# Designing a minibinder against a bacterial clan AA aspartic protease

Target sequence: MISGSVRNREAIIEIEVSAPGQPPQQVAAVIDTGYNGYLTLPGQLVTALRLPFVGHRRGTLADGSVTRLDVYLATVPWHGHPKEVLISQAAGAPLIGMSLLDGSRMTVDVVDGGDVTIDELP

Starting binder sequence: MKEVEKSALFKKGKKYAKVYKLKDGSYELYKSKNLPEPLAEVLLRFAGQIFDEGEEDAVIDFDEKFVN

Predicted structure:
């Protein structure tokens, strides 16, 4: 069972993130059901974790401009199993998107300090 | 089913892997002969995640160092 809490009106969980051959590090991530991807990390954390660089992907920013997005690789234990996850570098808090949540039931008590639980669907 | 829903092209010089997601949910992979099979398998999994993010026609200029 994956769990966390509500802080500052955000549903936050702690995840372990690692590069191949590196010790994992705890990362507080905000669940964002409006983000359809897997996991974003800010550049400072990508560097600190020594995540291997995968390549450049063409992307579109919120203002419609086209840019080159850098893509990295991480391992995240998810429902008790290591999962390789492509990381998009983005400023701000780490975000967990709907693609990582796929196959899960999420329950949030939406109050300060409320419980967040993420269970694997059968 | 022959109809393509999404595609992802991974390229570096003459090496490439092109992954198609068909509308029946199956995948097809085409690659250059000089792309090692283990790398092609990794890139197929990456294509799956890119497709999950909603990208319909992705192009990735990849760096082989992540597998070394």
């Amino acid at each position: 069972m994956i769990s966390g809490s509500v802080r500052n009106r955000e549903a936050i969980i702690e995840i372990e993130v690692s590069a191949p051959g590196q010790p994992p590090q705890q990362v507080a991530a905000v669940i964002d059901t409006g983000y359809n991807g897997y996991l974003t990390l800010p550049g400072q954390l990508v560097t600190a974790l020594r995540l291997p660089f995968v390549g450049h992907r063409r992307g579109t920013l919120a203002d419609g401009s086209v840019t080159r997005l850098d893509v990295y690789l991480a391992t995240v234990p998810w429902h008790g199993h290591p999962k390789e996850v492509l990381i998009s570098q983005a400023a701000g808090a780490p975000l967990i998107g709907m693609s990582l949540l796929d196959g899960s039931r999420m329950t949030v008590d939406v109050v300060d300090g409320g419980d967040v639980t993420i269970d694997e669907l059968p | 089913m022959k109809e393509v829903e999404k595609s992802a092209l991974f390229k570096k010089g003459k090496k490439y892997a092109k992954v198609y997601k068909l509308k029946d949910g199956s995948y097809e992979l085409y690659k250059s002969k000089n792309l090692p099979e283990p790398l092609a398998e990794v890139l197929l999994r990456f294509a799956g995640q890119i497709f999950d993010e909603g990208e319909e026609d992705a192009v990735i200029d990849f760096d082989e160092k992540f597998v070394n």

Nothing here was tested at the bench: all structures and all effects on binding are computed.

## The binder's helix and its neighbouring strand and loop

The first variant combines Phe46Ile, Gln49Met and Asp63Asn, and is predicted to strengthen binding. On the binder's helix, Ile46 keeps target Val54 but lets go of Leu73 and Leu86. Met49 trades glutamine's hydrogen bonds to the target backbone for a broad, largely nonpolar fit against Tyr38, Leu73, Glu84, Val85 and Leu86. In the binder's loop, Asn63 adds a hydrogen bond to the backbone of target Phe53. The changes cannot be credited separately here, and all three enter the running best.

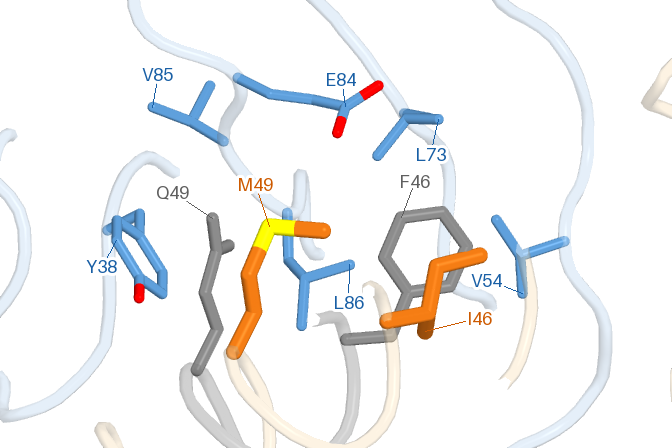
Gln49Met and Phe46Ile near target Tyr38, Val54, Leu73 and Leu86, with old side chains in gray, new ones in orange and target residues in blue. Only one of the repeated predictions is pictured each time, with dashes for its possible hydrogen bonds; some don't hold up in repeat predictions, and the text doesn't count them.

With Arg45Met, Ile60Leu and Asp61Ala, computed binding goes down sharply. Met45, on the helix, touches target Leu73 but cannot replace arginine's salt bridge to Glu84. On the binder's strand, Leu60 loses target Gly55, and nearby Val59 loses its backbone hydrogen bond to Arg58, although Ala61 gains contact with His56. Both the broken ion pair and the looser strand may contribute.

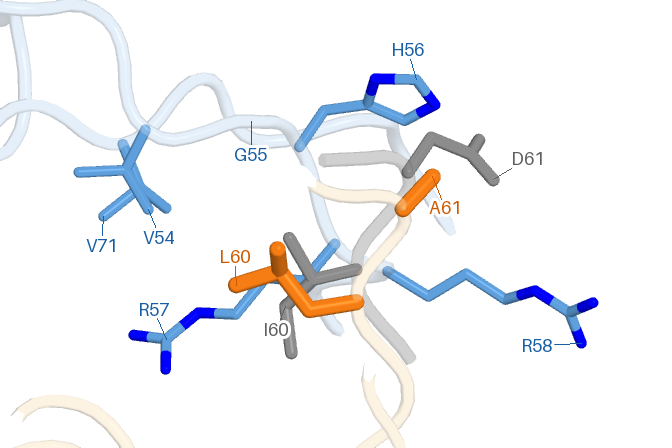
Asp61Ala and Ile60Leu beside target Gly55, His56, Arg57 and Arg58.

Asn63Tyr alone is predicted to weaken binding. Tyrosine still lies against target Phe53 and keeps the backbone pairing with Val54, but the hydrogen bond to the Phe53 backbone disappears. A small amide seems more useful here than a large ring.

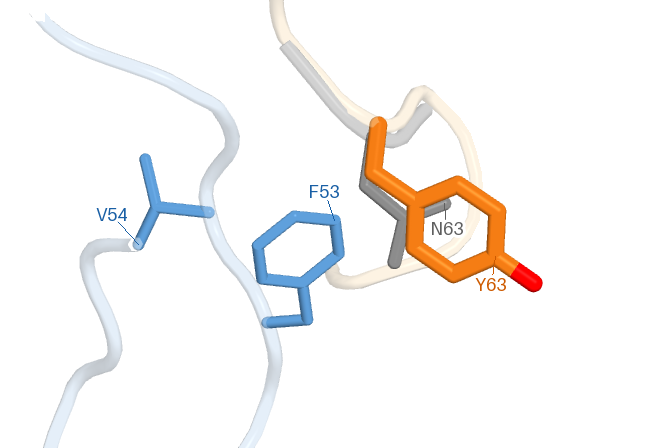
Asn63Tyr with target Phe53 and Val54.

Together, Arg45Glu, Glu53Gly and Phe66Tyr send computed binding far down. The variant cannot be placed reliably on the target, so only the old contacts offer clues. Glu45 would put a negative charge beside target Glu84. Gly53 removes the helix's salt bridge to target Arg57, and glycine tends to destabilize helices. Tyr66 adds a hydroxyl to a loop ring that rested on target Pro52, Phe53 and Val54.

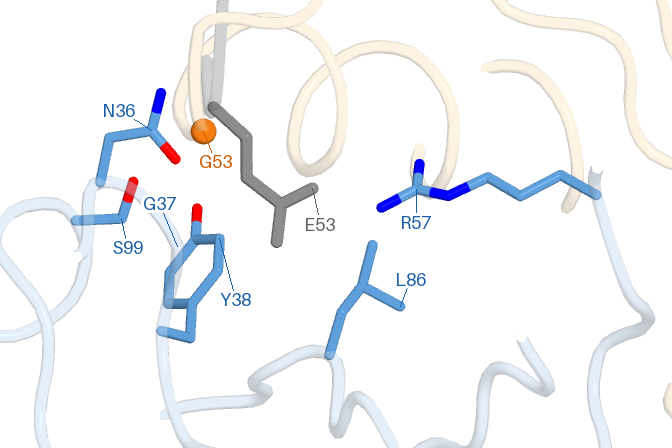
Glu53Gly near target Asn36, Gly37, Tyr38 and Arg57.

Asn63Asp restores the starting residue, and computed binding goes down. The shape hardly changes, yet the hydrogen bond to the backbone of target Phe53 is lost again. Asparagine's amide can donate to a backbone carbonyl while a carboxylate cannot, which probably explains the preference. Asn63 stays.

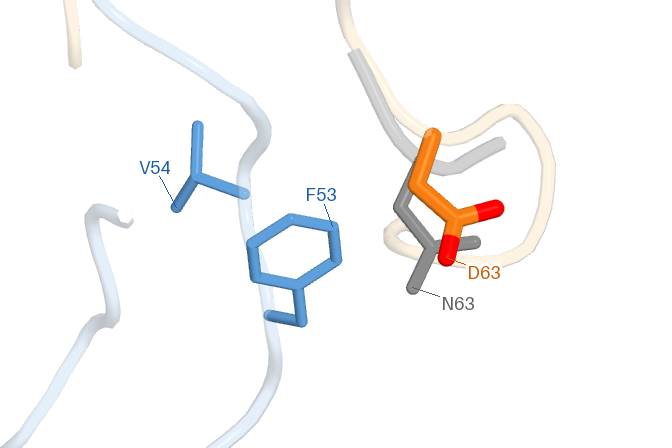
Asn63Asp with target Phe53 and Val54.

Pairing Glu53Trp with Asn63Tyr is predicted to weaken binding greatly. Trp53 spreads over target Gly37, Tyr38, Arg57 and Leu86 but forms no salt bridge, and Tyr63 again lacks asparagine's hydrogen bond. The drop exceeds that of Asn63Tyr alone, suggesting that extra contact area does not repay the lost charge pair with Arg57.

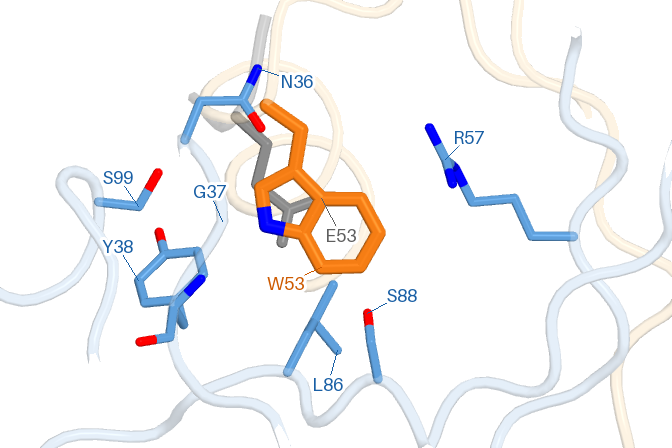
Glu53Trp among target Gly37, Tyr38, Arg57 and Leu86.

For Arg45Gln, Asn63Tyr and Phe66Tyr, computed binding falls steeply. The modelled placement is too uncertain to read new contacts from. Neutral Gln45 cannot form a salt bridge with target Glu84, Tyr63 is already unfavourable alone, and Tyr66 brings a polar group to a nonpolar patch. How the loss divides among them is unknown.

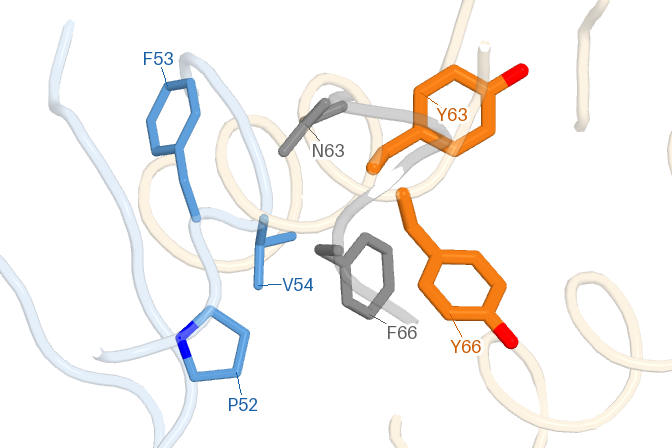
Phe66Tyr and Asn63Tyr near target Pro52, Phe53 and Val54, with the variant laid onto the earlier design's pose.

## Around target His56, Arg57 and Arg58

Val59Trp with Asp61Glu is predicted to strengthen binding. Both sit on the binder's strand and keep their backbone hydrogen bonds, to target Arg58 and His56 respectively. Trp59 meets Arg58 as valine did, but offers a broad aromatic face, often a good partner for arginine. The longer Glu61 now rests against His56. Either could account for the gain, and both join the running best.

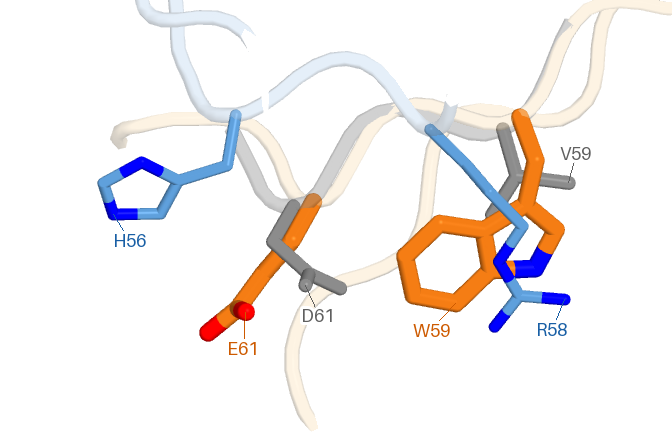
Asp61Glu and Val59Trp with target His56 and Arg58.

Asp52Lys reverses a charge on the binder's helix, and computed binding goes up. Old and new side chains alike only graze target Tyr38 and Ser99, so the contacts do not explain the result. Lysine's greater helix propensity or a longer-range electrostatic effect may be responsible. Lys52 is carried forward.

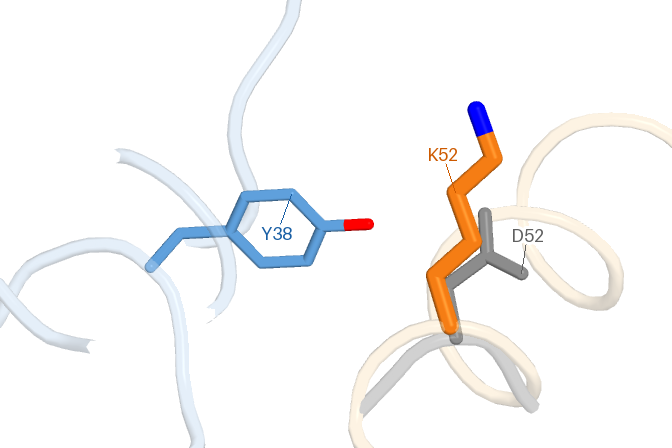
Asp52Lys beside target Tyr38.

Two further charge reversals, Glu55Lys and Glu61Lys, are predicted to weaken binding substantially. Glu55, in the loop after the binder's helix, formed a salt bridge with target Arg57. Lys55 only brushes that residue, and binder Ile50 also loses touch with it. Lys61 preserves the contacts with target His56. The visible damage thus centres on Arg57, though added positive charge at either position may be unwelcome beside this arginine-bearing strand.

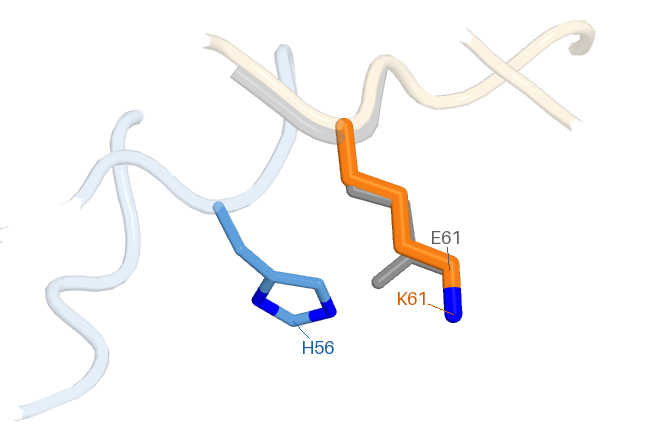
Glu61Lys beside target His56.

Computed binding drops heavily with Glu53His and Glu61Asp. His53 reaches target Leu86 but gives up the salt bridge to Arg57 and the backbone hydrogen bond to Asn36. The shorter Asp61 retains only its backbone pairing with target His56. Binder Lys52 finds a salt bridge to target Asp102, but also comes close to the like-charged Lys83.

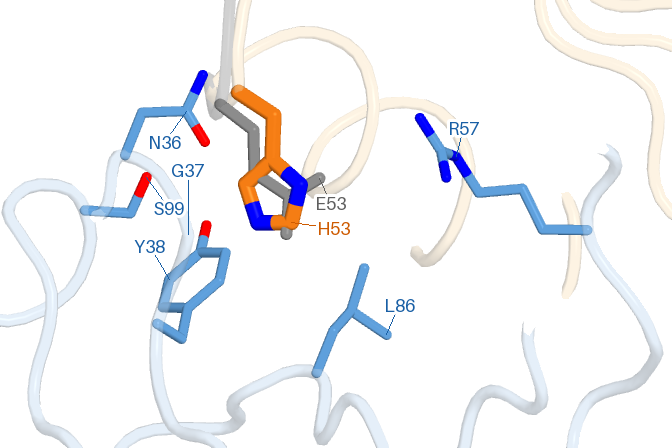
Glu53His near target Asn36, Gly37, Tyr38, Arg57 and Leu86.

Glu53His with Phe66Ile is also predicted to weaken binding by a wide margin. This time His53 keeps the hydrogen bond to target Asn36, but the Arg57 salt bridge is still missing. Where phenylalanine covered target Pro52, Phe53, Val54 and Leu73, Ile66 reaches only Val54. Being hydrophobic may not be enough to fill the ring's place.

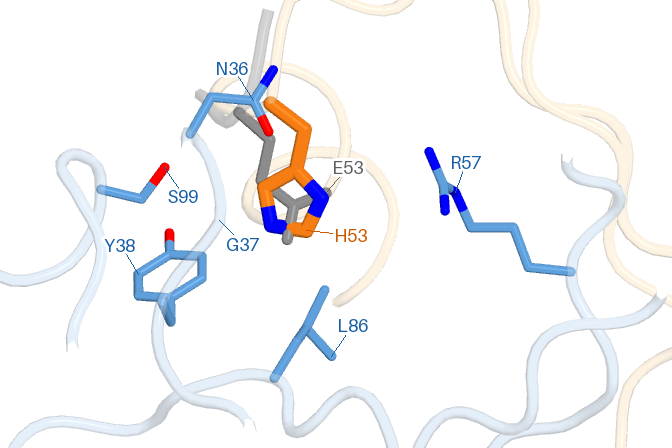
Glu53His, from the variant that includes Phe66Ile, near target Asn36, Tyr38 and Arg57.

Trp59Val, Glu61Asp and Asn63Asp return three positions to their starting residues, and computed binding goes down a long way. Val59 still touches target Arg58, but Asp61 loses the side-chain contact with His56 and Asp63 loses the hydrogen bond to Phe53. The backbone pairing survives throughout, so the side chains appear to add much to it.

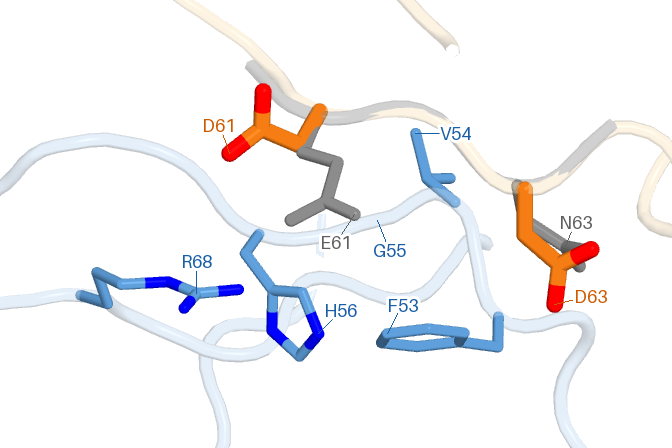
Asn63Asp and Glu61Asp along target Phe53, Val54, Gly55 and His56.

## Around target Val54 and along its strand

The combination of Leu39Glu and Ile60Met is predicted to strengthen binding. Binder position 39, on the helix, has no lasting contact with the target before or after. Met60 keeps isoleucine's contacts with target Gly55 and Arg57 and extends to Val54 and Val71, although backbone hydrogen bonds to Asn36 and Arg58 are lost elsewhere. The long, flexible methionine is the likelier cause, but an indirect effect of Glu39 cannot be excluded. Both enter the running best.

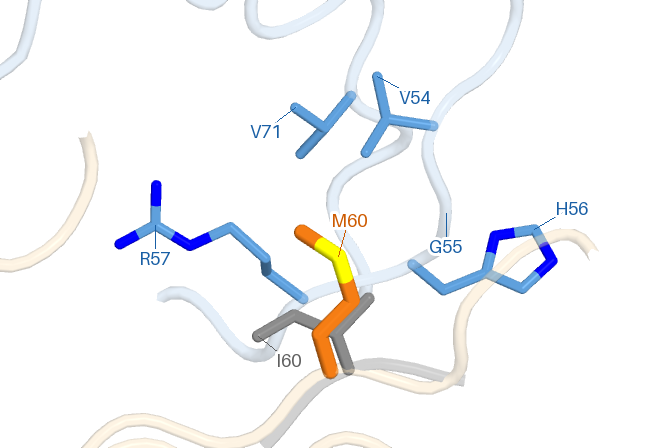
Ile60Met among target Val54, Gly55, Arg57 and Val71.

Under Ile46Val and Phe66Gln, computed binding goes down markedly. Val46 still meets target Val54, whereas polar Gln66 has no stable contact with the patch that phenylalanine covered. Binder Asn63 also loses its hydrogen bond to target Phe53, and Trp59 its side-chain contact with Arg58. The ring may help hold this whole edge in place, though Val46 could share the blame.

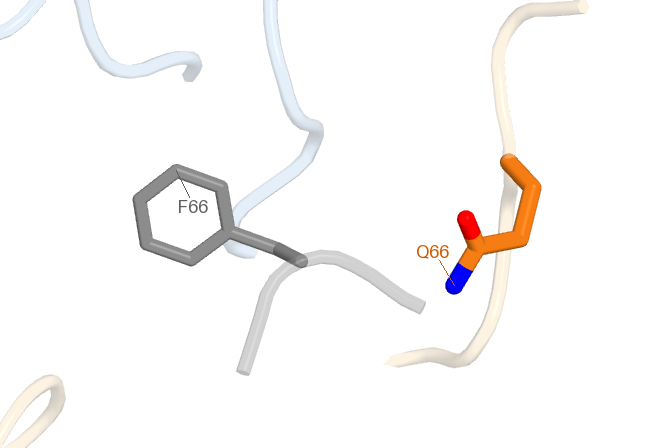
Phe66Gln, with the old binder laid onto the new pose and no target residue close enough to draw.

Glu61Gln leaves computed binding essentially unchanged. Glutamine keeps both the backbone pairing and the side-chain contact with target His56, and backbone hydrogen bonds to Asn36 and Arg58 reappear elsewhere without clear benefit. Negative charge therefore seems dispensable at binder position 61. The running best keeps Glu61.

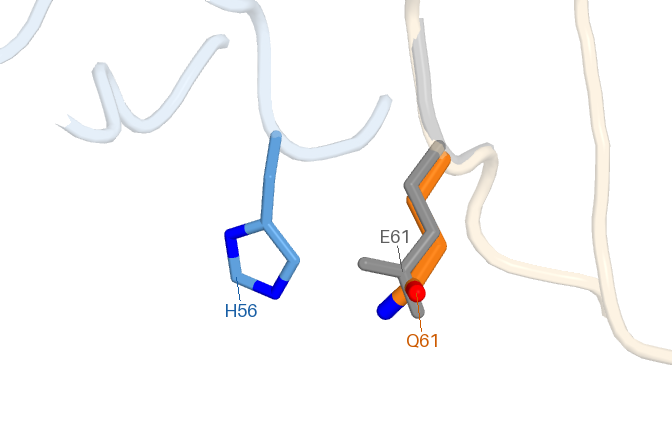
Glu61Gln beside target His56.

Met60Phe with Glu61Asp is predicted to weaken binding. Phe60 touches the same target residues as methionine, but binder Ile46 and Ile50 lose their contacts with Val54 and Arg57, perhaps displaced by the rigid ring. Asp61 gains a salt bridge to target Arg68 while its side chain leaves His56. Either change could be responsible, and neither is kept.

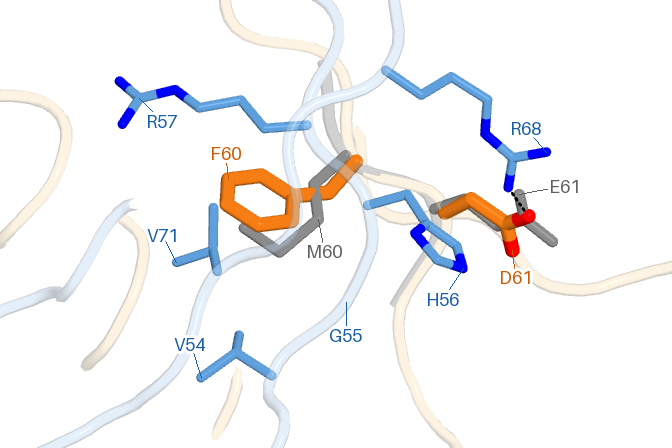
Met60Phe and Glu61Asp near target Val54, His56, Arg57, Arg68 and Val71.

## The overall best design

The best design is the variant that introduced Leu39Glu and Ile60Met. It also carries Phe46Ile, Gln49Met, Asp52Lys, Val59Trp, Asp61Glu and Asp63Asn. It is predicted to bind far more strongly than the starting design, and its interface is modelled with confidence.

Its sequence: MKEVEKSALFKKGKKYAKVYKLKDGSYELYKSKNLPEPEAEVLLRIAGMIFKEGEEDAWMEFNEKFVN

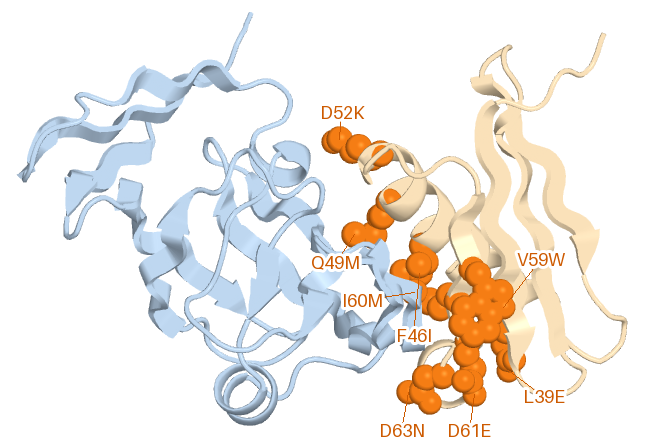
The whole final complex, with the target in pale blue, the binder in pale orange and side chains that differ from the start as orange spheres.

## What this target wants from a binder

The predictions favor a binder strand and loop that pair with the target backbone at Val54 and His56. Along that edge, they favor a flexible hydrophobic Met60 reaching target Val54 and Val71, and Glu or Gln at binder position 61 against His56. Trp59 against target Arg58 accompanies a predicted gain. Asn63, apparently donating a hydrogen bond to the target's Phe53 backbone, outperforms both Asp and Tyr.

Nonpolar surfaces need covering too: binder Phe66 over target Pro52, Phe53, Val54 and Leu73, Ile46 on Val54, and Met49 across Leu73, Val85 and Leu86. Complementary charges complete the interface, with binder Arg45 facing target Glu84, and Glu53 and Glu55 facing Arg57. At the margin, Lys is preferred to Asp at binder position 52, for reasons the contacts do not reveal.

The predictions argue against breaking those salt bridges, replacing Phe66, or shortening binder residue 61 to Asp. These warnings all come from variants with several changes, so they are less certain for any single position than the preferences at 52 and 63.